# Building a Minibinder for a Bacterial Orotate Phosphoribosyltransferase, Mutation by Mutation

The target is orotate phosphoribosyltransferase from a candidate phylum of Bacteria, and the binder is an 80-residue minibinder.

Target sequence: MSEVSPQTIEKVAAAMFDSGLLKFGEFTLKSGLVSPFYIDLRQAQSFPDTFAAIINAYGEMLADADESVFLAGVPEAATPLAAALGYKLHRKLLQPRKVVKDHGTKSSVEGAFEEGDKVVLVDDLITKGDSKLEAIAQVEDAGLVIEKFIVLVDREQGGLDMIREKGYVIEAAFGITKLIESLYAQSKITKQQHDTVLDFIKNN

Starting design: SPSSINLAEAKDLTPEEREMLDKLKEIVIDFAYDADDEDLVEDLEDLLEEIAEYPDDPVMQILREDSEEMLAEVKEVQSR

Here is the predicted structure of the unmutated complex.
């Protein structure tokens, strides 16, 4: 299943808004440049109700996943997410790490696995996809096979298509357009805010 | 409305003014999509250093003020 239910989108959207992970407001600079919104998911785990709503969305995406397949979070932001999912869903975990080795950033995957073992990678968002290729390379270098990549939010900047064109399966719980539509439908944002943000997304 | 400063639509910017405006525009867009992007602070600090080479240019003064405001916002968001 590639997209979660409308009810799940509604709950996640409201929770993210209410916990302040989405900021809406005109941020107009003197030059005329405008940022009508921004999104910062780093603090989601500090809001238990928000974190639970997010976990439930991933649970929906993982409902059909084989229990023999590992979960792994893209380090370091998704490590707590993957741990909570593994605990709640009784799924086995691997821990990719950002580990600096001698001459730069090097990554390793911690856990009890063998070459050829399958993994589902989890992360919070995707924009253009370049950072996901780095995470994919880290996991494949360890000898693992990526069954799929799941993210919470597609920011609709081509990242899903870019990853798919490389031959990987990637799914998002929902896109940013549906997030904004849900917030408007729930009266969390005004019609003007809704229209301004969607126009910004369309043109940038 | 009646009047506003809108450098993004101005047609008589110098090449240097256009370059600084375009860099700031890209950072604003990047912030909107990824407020915790680890490059934002450095990019804004680099932009401010480039702008500082034009201390008497009124357009660069506007861009400096905007870049400082944006840098403060990015730092506030990322400090949590």
């Amino acid at each position: 299943m590639s997209e979660v239910s409308p009810q799940t989108i509604e709950k996640v959207a409201a929770a993210m808004f209410d916990s302040g992970l989405l900021k809406f407001g005109e941020f107009t600079l003197k030059s005329g440049l405008v940022s009508p919104f921004y999104i910062d998911l780093r603090q989601a785990q500090s809001f238990p109700d928000t974190f639970a709503a997010i976990i439930n969305a991933y649970g929906e995406m993982l409902a059909d996943a084989d229990e023999s397949v590992f979960l792994a979070g893209v380090p370091e932001a998704a490590t707590p997410l993957a741990a909570a999912l593994g605990y709640k869903l009784h799924r086995k975990l691997l821990q990719p790490r950002k580990v600096v080795k001698d001459h730069g950033t090097k990554s390793s995957v911690e856990g009890a696995f063998e070459e050829g073992d399958k993994v589902v990678l989890v992360d919070d968002l995707i924009t253009k996809g370049d950072s996901k290729l780095e995470a994919i390379a880290q996991v494949e270098d360890a000898g693992l096979v990526i069954e799929k990549f799941i993210v919470l939010v597609d920011r609709e900047q081509g990242g899903l298509d870019m990853i798919r064109e490389k031959g990987y399966v990637i799914e998002a719980a929902f896109g940013i357009t549906k997030l904004i539509e849900s917030l408007y439908a729930q009266s969390k944002i005004t019609k003007q805010q809704h229209d301004t943000v969607l126009d910004f997304i369309k043109n940038n | 409305s009646p009047s506003s400063i809108n450098l993004a639509e101005a047609k008589d910017l110098t090449p240097e003014e256009r370059e600084m405006l375009d860099k700031l525009k890209e950072i604003v867009i990047d912030f909107a999509y990824d407020a915790d992007d680890e490059d934002l602070v450095e990019d804004l600090e680099d932009l401010l250093e480039e702008i500082a080479e034009y201390p008497d240019d009124p357009v660069m003064q506007i861009l400096r003020e905007d870049s400082e405001e944006m840098l403060a916002e990015v730092k506030e968001v990322q400090s949590r």

Every structure and every binding outcome described here was computed by a model; none was measured in a laboratory.

## 1. F31M

Phe31 sits on the binder's first helix, where its ring lay against Tyr38 of the target. This design exchanged it for methionine, which is also hydrophobic but flexible and not aromatic. The prediction put the two level, so the starting design remained the running best. Met31 still rested on Tyr38. A likely reading is that this spot needs a greasy side chain of fair size more than it needs a ring.

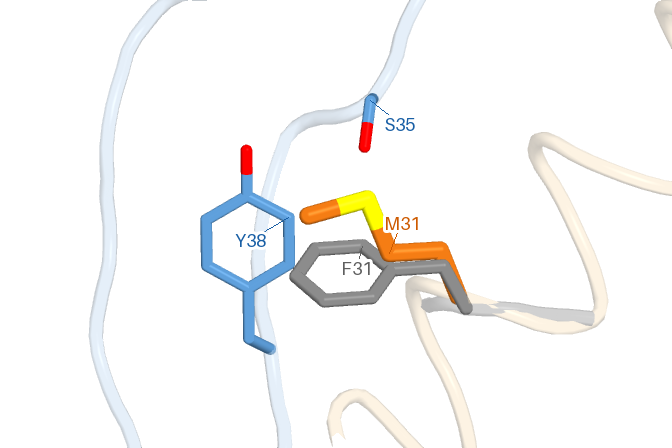
Close-up of F31M with target residues Ser35 and Tyr38; the old side chain is gray, the new one orange and the target blue. The close-ups each come from a single predicted structure, whose polar contacts are dashed; the text goes by what most predictions agree on, which may be fewer bonds.

## 2. A8V and L24Y

Two mutations were made together. Ala8, in the loop before the first helix, came only lightly near the target's Ser31 and Leu33. Leu24, on the first helix, pressed against Leu33. Valine at 8 and tyrosine at 24 are both bulkier. The pair is expected to reduce affinity severely, and it was dropped. The model could no longer place the binder with confidence, so there are no new contacts to read. Added bulk in a close-fitting area may be the trouble, but the pair can't show which mutation was responsible.

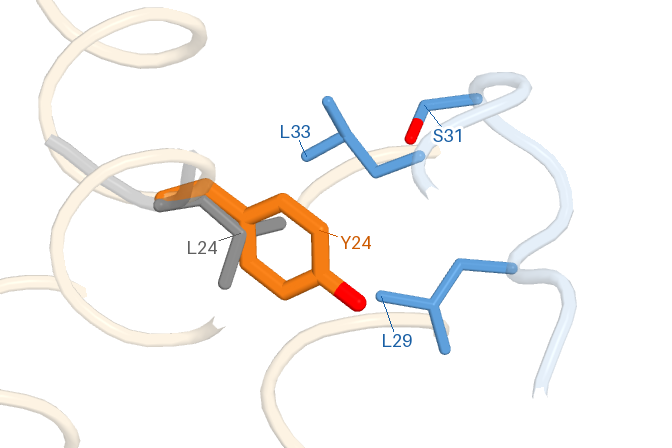
Close-up of L24Y, laid onto the earlier design's pose, with target residues Leu29, Ser31 and Leu33.

## 3. D66V and E69Y

Both positions are on the binder's third helix. Asp66 hydrogen-bonded to Ser31 of the target and to the backbone of Lys30 and Ser31, and also lay against Leu29 and Lys30. Glu69, one turn along, rested on Phe27 and Leu29. Valine replaced the first and tyrosine the second. This design fell far behind in the prediction, and the start was kept. Again the model gave no trustworthy placement. Valine's side chain can't form hydrogen bonds, which may account for part of the loss, though the share due to Tyr69 is unknown.

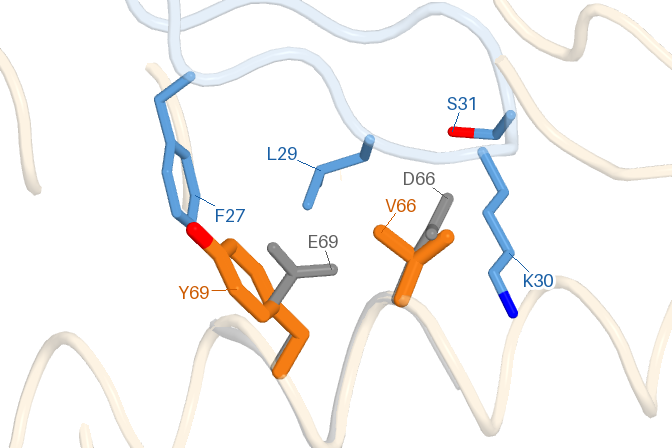
Close-up of D66V and E69Y, laid onto the earlier design's pose, with target residues Phe27, Leu29, Lys30 and Ser31.

## 4. I5Y

Ile5 lies in the loop leading to the first helix, and had only slight contact with the target's Lys30, Ser31 and Gly32. Tyrosine took its place. Predicted affinity hardly moved, and the starting design was retained. In the new model, the backbone at position 5 hydrogen-bonded with the backbone of Lys30 and Gly32. Since those bonds don't involve the side chain, they say little in favor of tyrosine itself. Why they brought no predicted gain is not clear from the contacts.

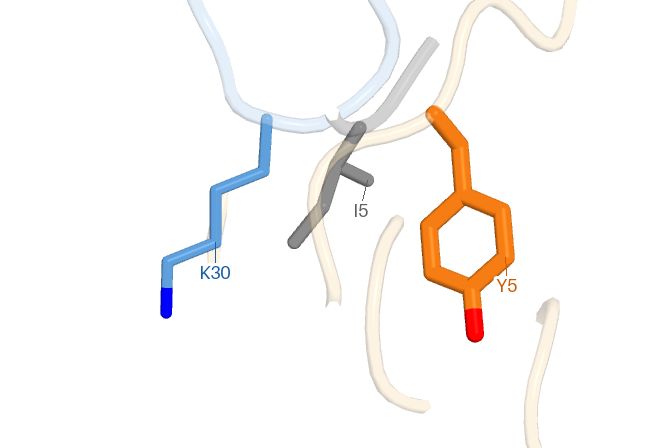
Close-up of I5Y with target residue Lys30.

## 5. M70Y and R80K

Met70, on the third helix, sat against Phe27 of the target. Arg80, the last residue of the chain, hydrogen-bonded to Gln43 through its backbone. They became tyrosine and lysine. The pair is expected to bind about as well as the start, which was not replaced. Tyr70 reached Phe27, Leu29 and Ser35, with a hydrogen bond to Ser35, while Lys80 kept only a loose contact with Gln43. Elsewhere, the binder's Tyr33 lost its contact with Phe200 and Glu69 lost Leu29. Those losses may have offset what Tyr70 gained.

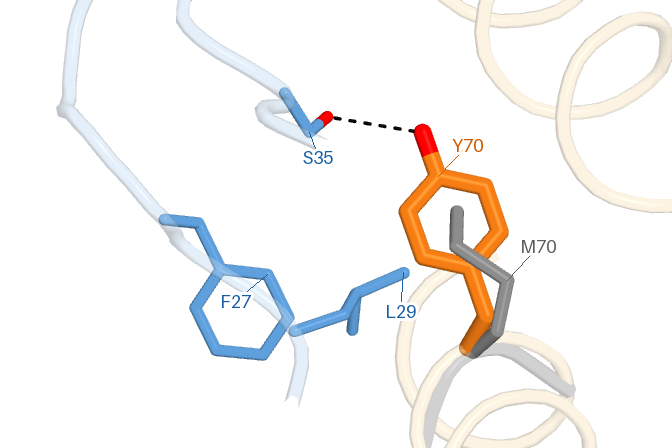
Close-up of M70Y with target residues Phe27, Leu29 and Ser35.

## 6. E65I

Glu65, on the third helix, formed a salt bridge with Lys30 of the target. Isoleucine cannot, because it carries no charge. Even so, this design came out even with the start in the prediction, and the start stayed in place. Ile65 lay against Lys30 instead. Lysine has a long hydrocarbon stretch below its charged end, so a greasy neighbor can plausibly make up for the lost charge pair.

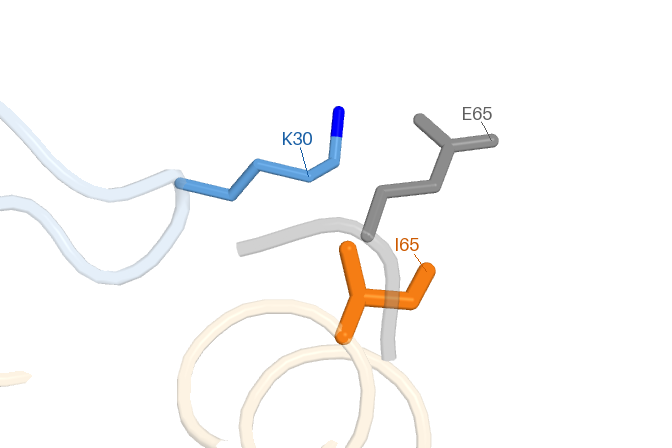
Close-up of E65I with target residue Lys30.

## 7. A32P

Ala32 is on the first helix, near its end, and its small side chain fitted against the target's Phe37 and Phe200. The mutation put proline there. It is expected to reduce affinity drastically, and was not carried forward. No reliable placement came out of the model. Proline has no backbone N–H to give to a helix's hydrogen bonding and tends to disturb helices, so the probable harm is to the binder's own shape.

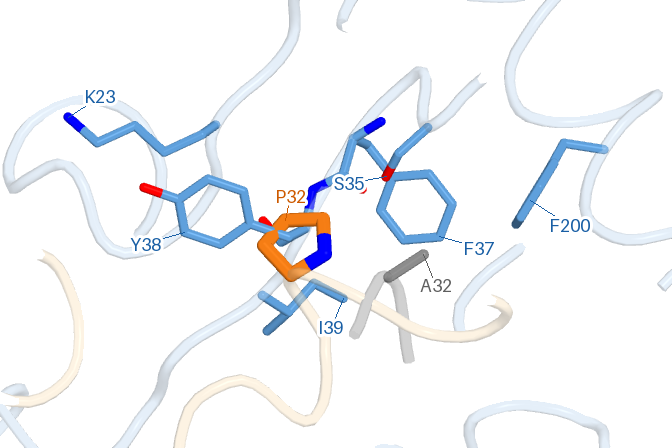
Close-up of A32P, laid onto the earlier design's pose, with target residues Lys23, Ser35, Phe37, Tyr38, Ile39 and Phe200.

## 8. E65Y

Position 65 came up again, with Glu65 and its salt bridge to Lys30 now giving way to tyrosine. The prediction showed no real difference from the start, which remained the running best. Tyr65 lay over Lys30, much as isoleucine had. Acidic, aliphatic and aromatic side chains all seem acceptable here, perhaps because each can use some part of the long lysine.

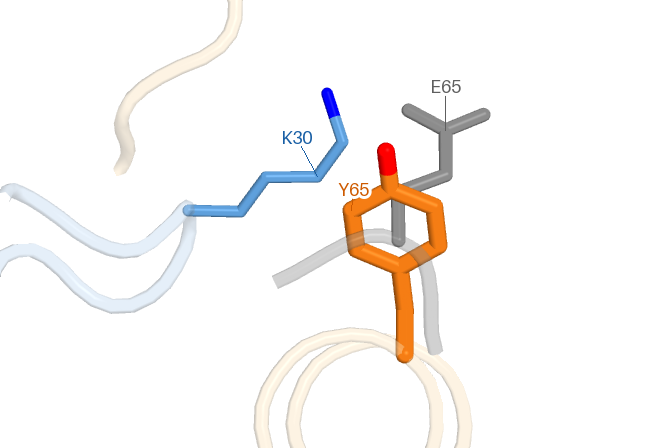
Close-up of E65Y with target residue Lys30.

## 9. R80Q

This design changed Arg80 alone, the chain's last residue, whose backbone hydrogen-bonded to Gln43 of the target. Glutamine is shorter and uncharged. Affinity is expected to stay about where it was, and the start was kept. The bond to Gln43 was gone, and Gln80 had only a glancing contact with Tyr38. The end of the chain probably contributes little.

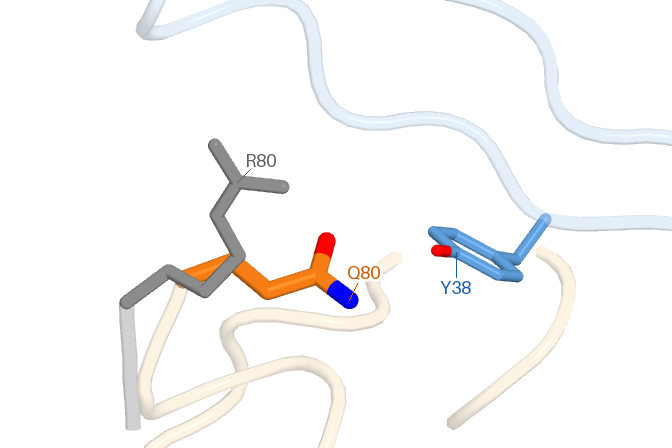
Close-up of R80Q, with the old binder laid onto the new pose, and target residue Tyr38.

## 10. L24N

Leu24, on the first helix, was mutated by itself this time. Its contact was with Leu33 of the target, and asparagine offers a smaller, polar side chain. In the prediction the design neither gained nor lost noticeably, so the start held its place. Asn24 scarcely met Leu33. Elsewhere, the binder's Asp30 gained a salt bridge with Arg155, which may have helped to balance the loss. Since losing the leucine was tolerated, that loss alone is unlikely to explain the failure of the earlier A8V and L24Y pair.

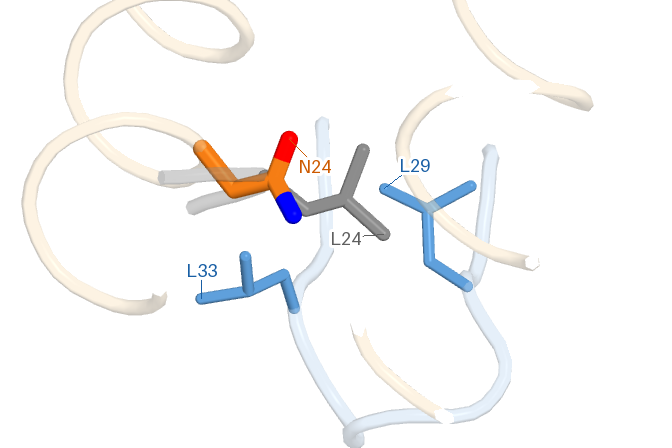
Close-up of L24N with target residues Leu29 and Leu33.

## 11. E73F

Glu73, on the third helix, leaned on the ring of the target's Phe27. Phenylalanine replaced its charged side chain with an aromatic one. This design came out ahead in the prediction and became the running best. Phe73 touched both Phe27 and Tyr38, and Asp30 of the binder now had salt bridges with Lys128 and Arg155. The likely reason is that an aromatic ring suits two aromatic neighbors better than a carboxylate does.

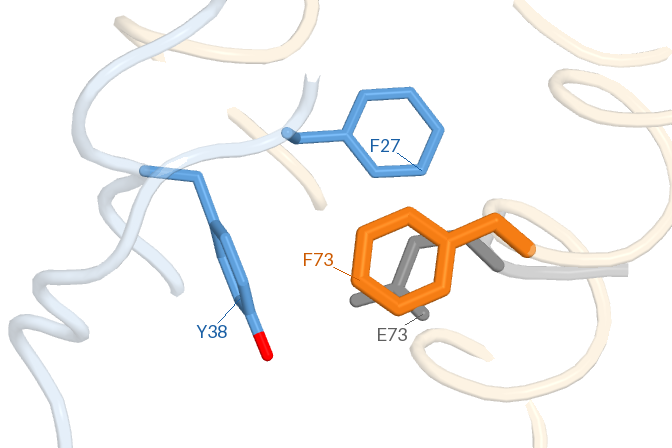
Close-up of E73F with target residues Phe27 and Tyr38.

## 12. D36E and E69A

From here the background carried Phe73. Asp36, in the loop after the first helix, formed a salt bridge with the target's Arg42 but also sat close to Asp40, another acid. Glu69, on the third helix, rested on Leu29. They were changed to glutamate and alanine. The pair is expected to reduce affinity, and the running best stood. Glu36 still lay beside Arg42, without the salt bridge, and remained near Asp40, while Ala69 lost touch with the target. Either change could be to blame: one kept the acid-to-acid clash, the other removed a contact.

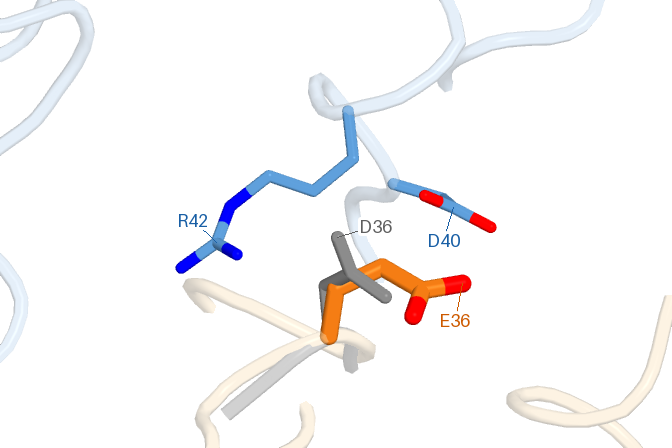
Close-up of D36E with target residues Asp40 and Arg42.

## 13. D12N

Asp12 lies in the loop before the first helix and had no lasting contact with the target. Asparagine is nearly the same size but uncharged. The predicted affinity was essentially unchanged, and the design with Phe73 was kept. Asn12 made no lasting contact either, which fits a position that lies away from the interface.

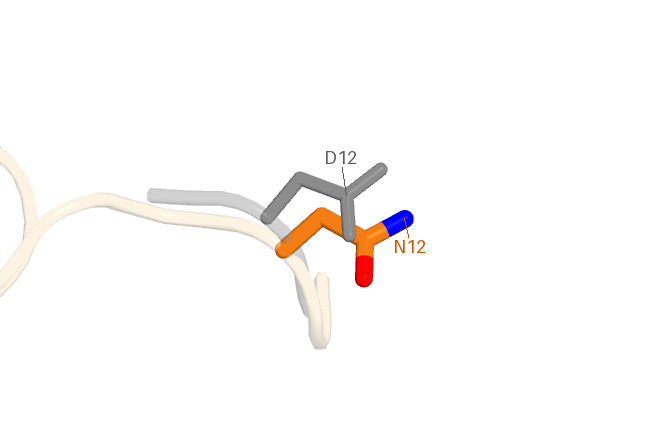
Close-up of D12N, with no target residue close enough to be drawn.

## 14. D66E

Asp66 still held its hydrogen bonds to Ser31 and to the backbone of Lys30 and Ser31. Glutamate keeps the charge and adds one carbon of length. This design came out behind in the prediction, and the running best was unchanged. Glu66 itself kept all those bonds, but nearby Ile62 lost its contacts with Lys30 and Ser31, and Glu65 lost its salt bridge with Lys30. The longer side chain may have pushed its neighbors out of place.

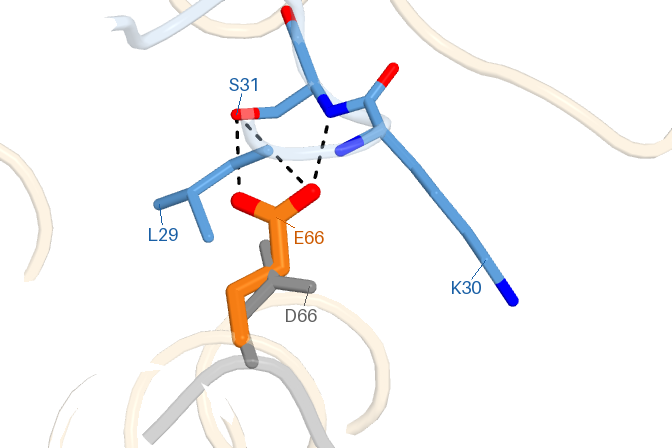
Close-up of D66E with target residues Leu29, Lys30 and Ser31.

## 15. D36G

Asp36 was mutated alone here. It had a salt bridge with Arg42 and an unfavorable closeness to Asp40. Glycine has no side chain to do either. The mutation is expected to enhance affinity, and Gly36 joined Phe73 in the new running best. Only faint contact with Asp40 and Arg42 remained. Escaping the repulsion from Asp40 probably outweighed the lost salt bridge.

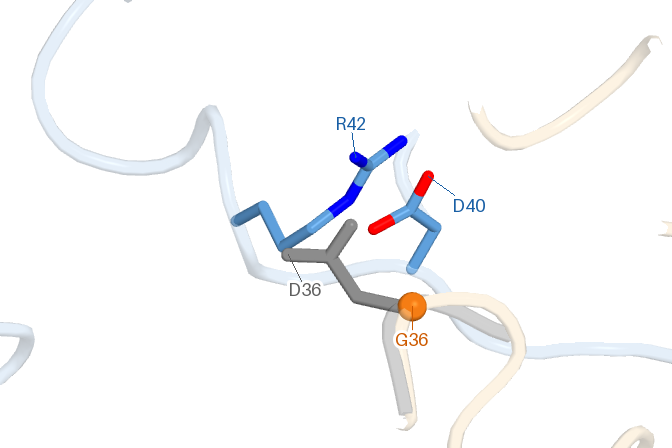
Close-up of D36G with target residues Asp40 and Arg42.

## 16. Y33F and F73Y

Tyr33, near the end of the first helix, lay among the target's Phe37, Ile126, Arg155, Gln157 and Ile176. Phe73 touched Phe27 and Tyr38. One ring lost a hydroxyl and the other gained one. Together they moved ahead in the prediction, and both were carried forward. Phe33 kept all its neighbors but Gln157. Tyr73 kept Phe27 but not Tyr38, while Glu69 gained contact with Phe27. A ring without a hydroxyl may suit the greasy surroundings of position 33, but the two effects can't be separated.

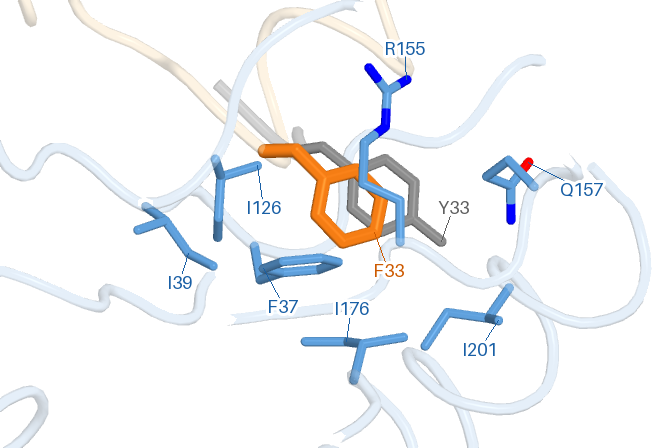
Close-up of Y33F with target residues Phe37, Ile39, Ile126, Arg155, Gln157, Ile176 and Ile201.

## 17. I29D

Ile29, on the first helix, lay against Phe200 and Asn204 of the target. Aspartate is smaller and charged. The model expected no meaningful change in affinity, and the running best remained. Asp29 hydrogen-bonded to Asn204 but gave up Phe200. A polar contact seems to have been traded for a greasy one at little net cost.

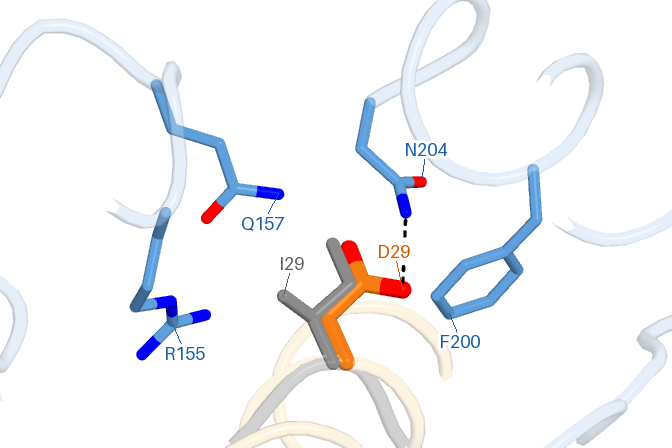
Close-up of I29D with target residues Arg155, Gln157, Phe200 and Asn204.

## 18. S4H

Ser4, in the loop near the start of the chain, only brushed Lys30 of the target. Histidine is larger and has a ring. The prediction called it a tie, and Ser4 was retained. His4 had no lasting contact with the target, so there was little here to win or lose.

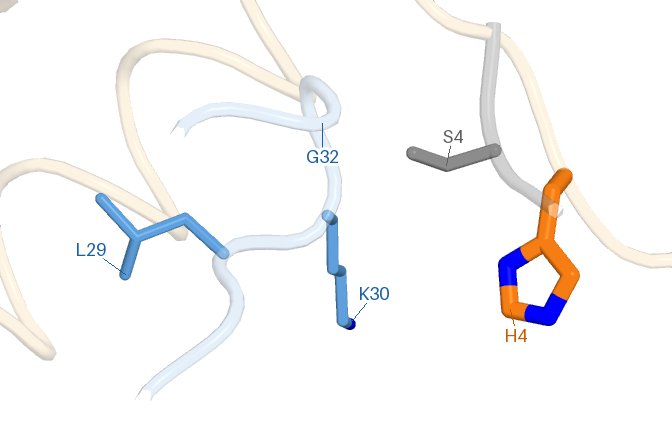
Close-up of S4H with target residues Leu29, Lys30 and Gly32.

## The final design

The overall best was the design from trial 16, which differs from the start by Y33F, D36G and E73Y. It is predicted to bind far more strongly than the starting design.

Final design: SPSSINLAEAKDLTPEEREMLDKLKEIVIDFAFDAGDEDLVEDLEDLLEEIAEYPDDPVMQILREDSEEMLAYVKEVQSR

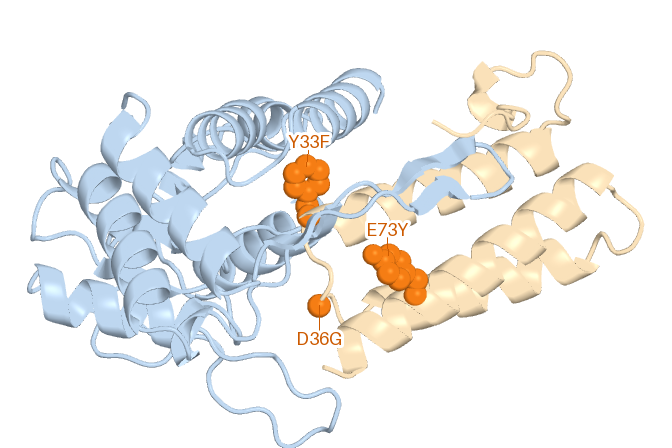
The whole final complex, with the target in pale blue, the binder in pale orange, and the side chains that differ from the start as orange spheres.

## What this target wants from a binder

The predictions favor two helices that present mostly greasy side chains, with a few well-placed acids. At position 73, facing Phe27, they favor an aromatic residue over glutamate. Phenylalanine helped there by itself; tyrosine is in the final design, but arrived with Y33F. Position 33 also wants a ring, set among Phe37, Ile126, Ile176 and Arg155. Phenylalanine may be better than tyrosine, with the same caveat.

Position 66 wants aspartate, which bonds to Ser31 and to the backbone of Lys30 and Ser31. Glutamate was predicted to be worse, and valine failed alongside E69Y. Glu69 is best left alone for now, since both of its replacements did poorly, though always with a partner mutation.

Near Asp40, avoid acids: glycine at 36 was predicted to beat aspartate, despite the nearby Arg42. Acids fit better facing Lys128 and Arg155, where the final model shows salt bridges from Asp30 and Asp37, although neither was tested by mutation. At position 32, keep the small alanine and avoid proline.

Other places are forgiving. Position 31 accepted phenylalanine or methionine against Tyr38, position 65 accepted glutamate, isoleucine or tyrosine beside Lys30, and position 29 accepted isoleucine or aspartate. Position 24 tolerated asparagine, but tyrosine there failed together with A8V, so added bulk is a risk. Changes at 4, 5, 12 and 80 made little predicted difference, which makes them poor places to look for large gains.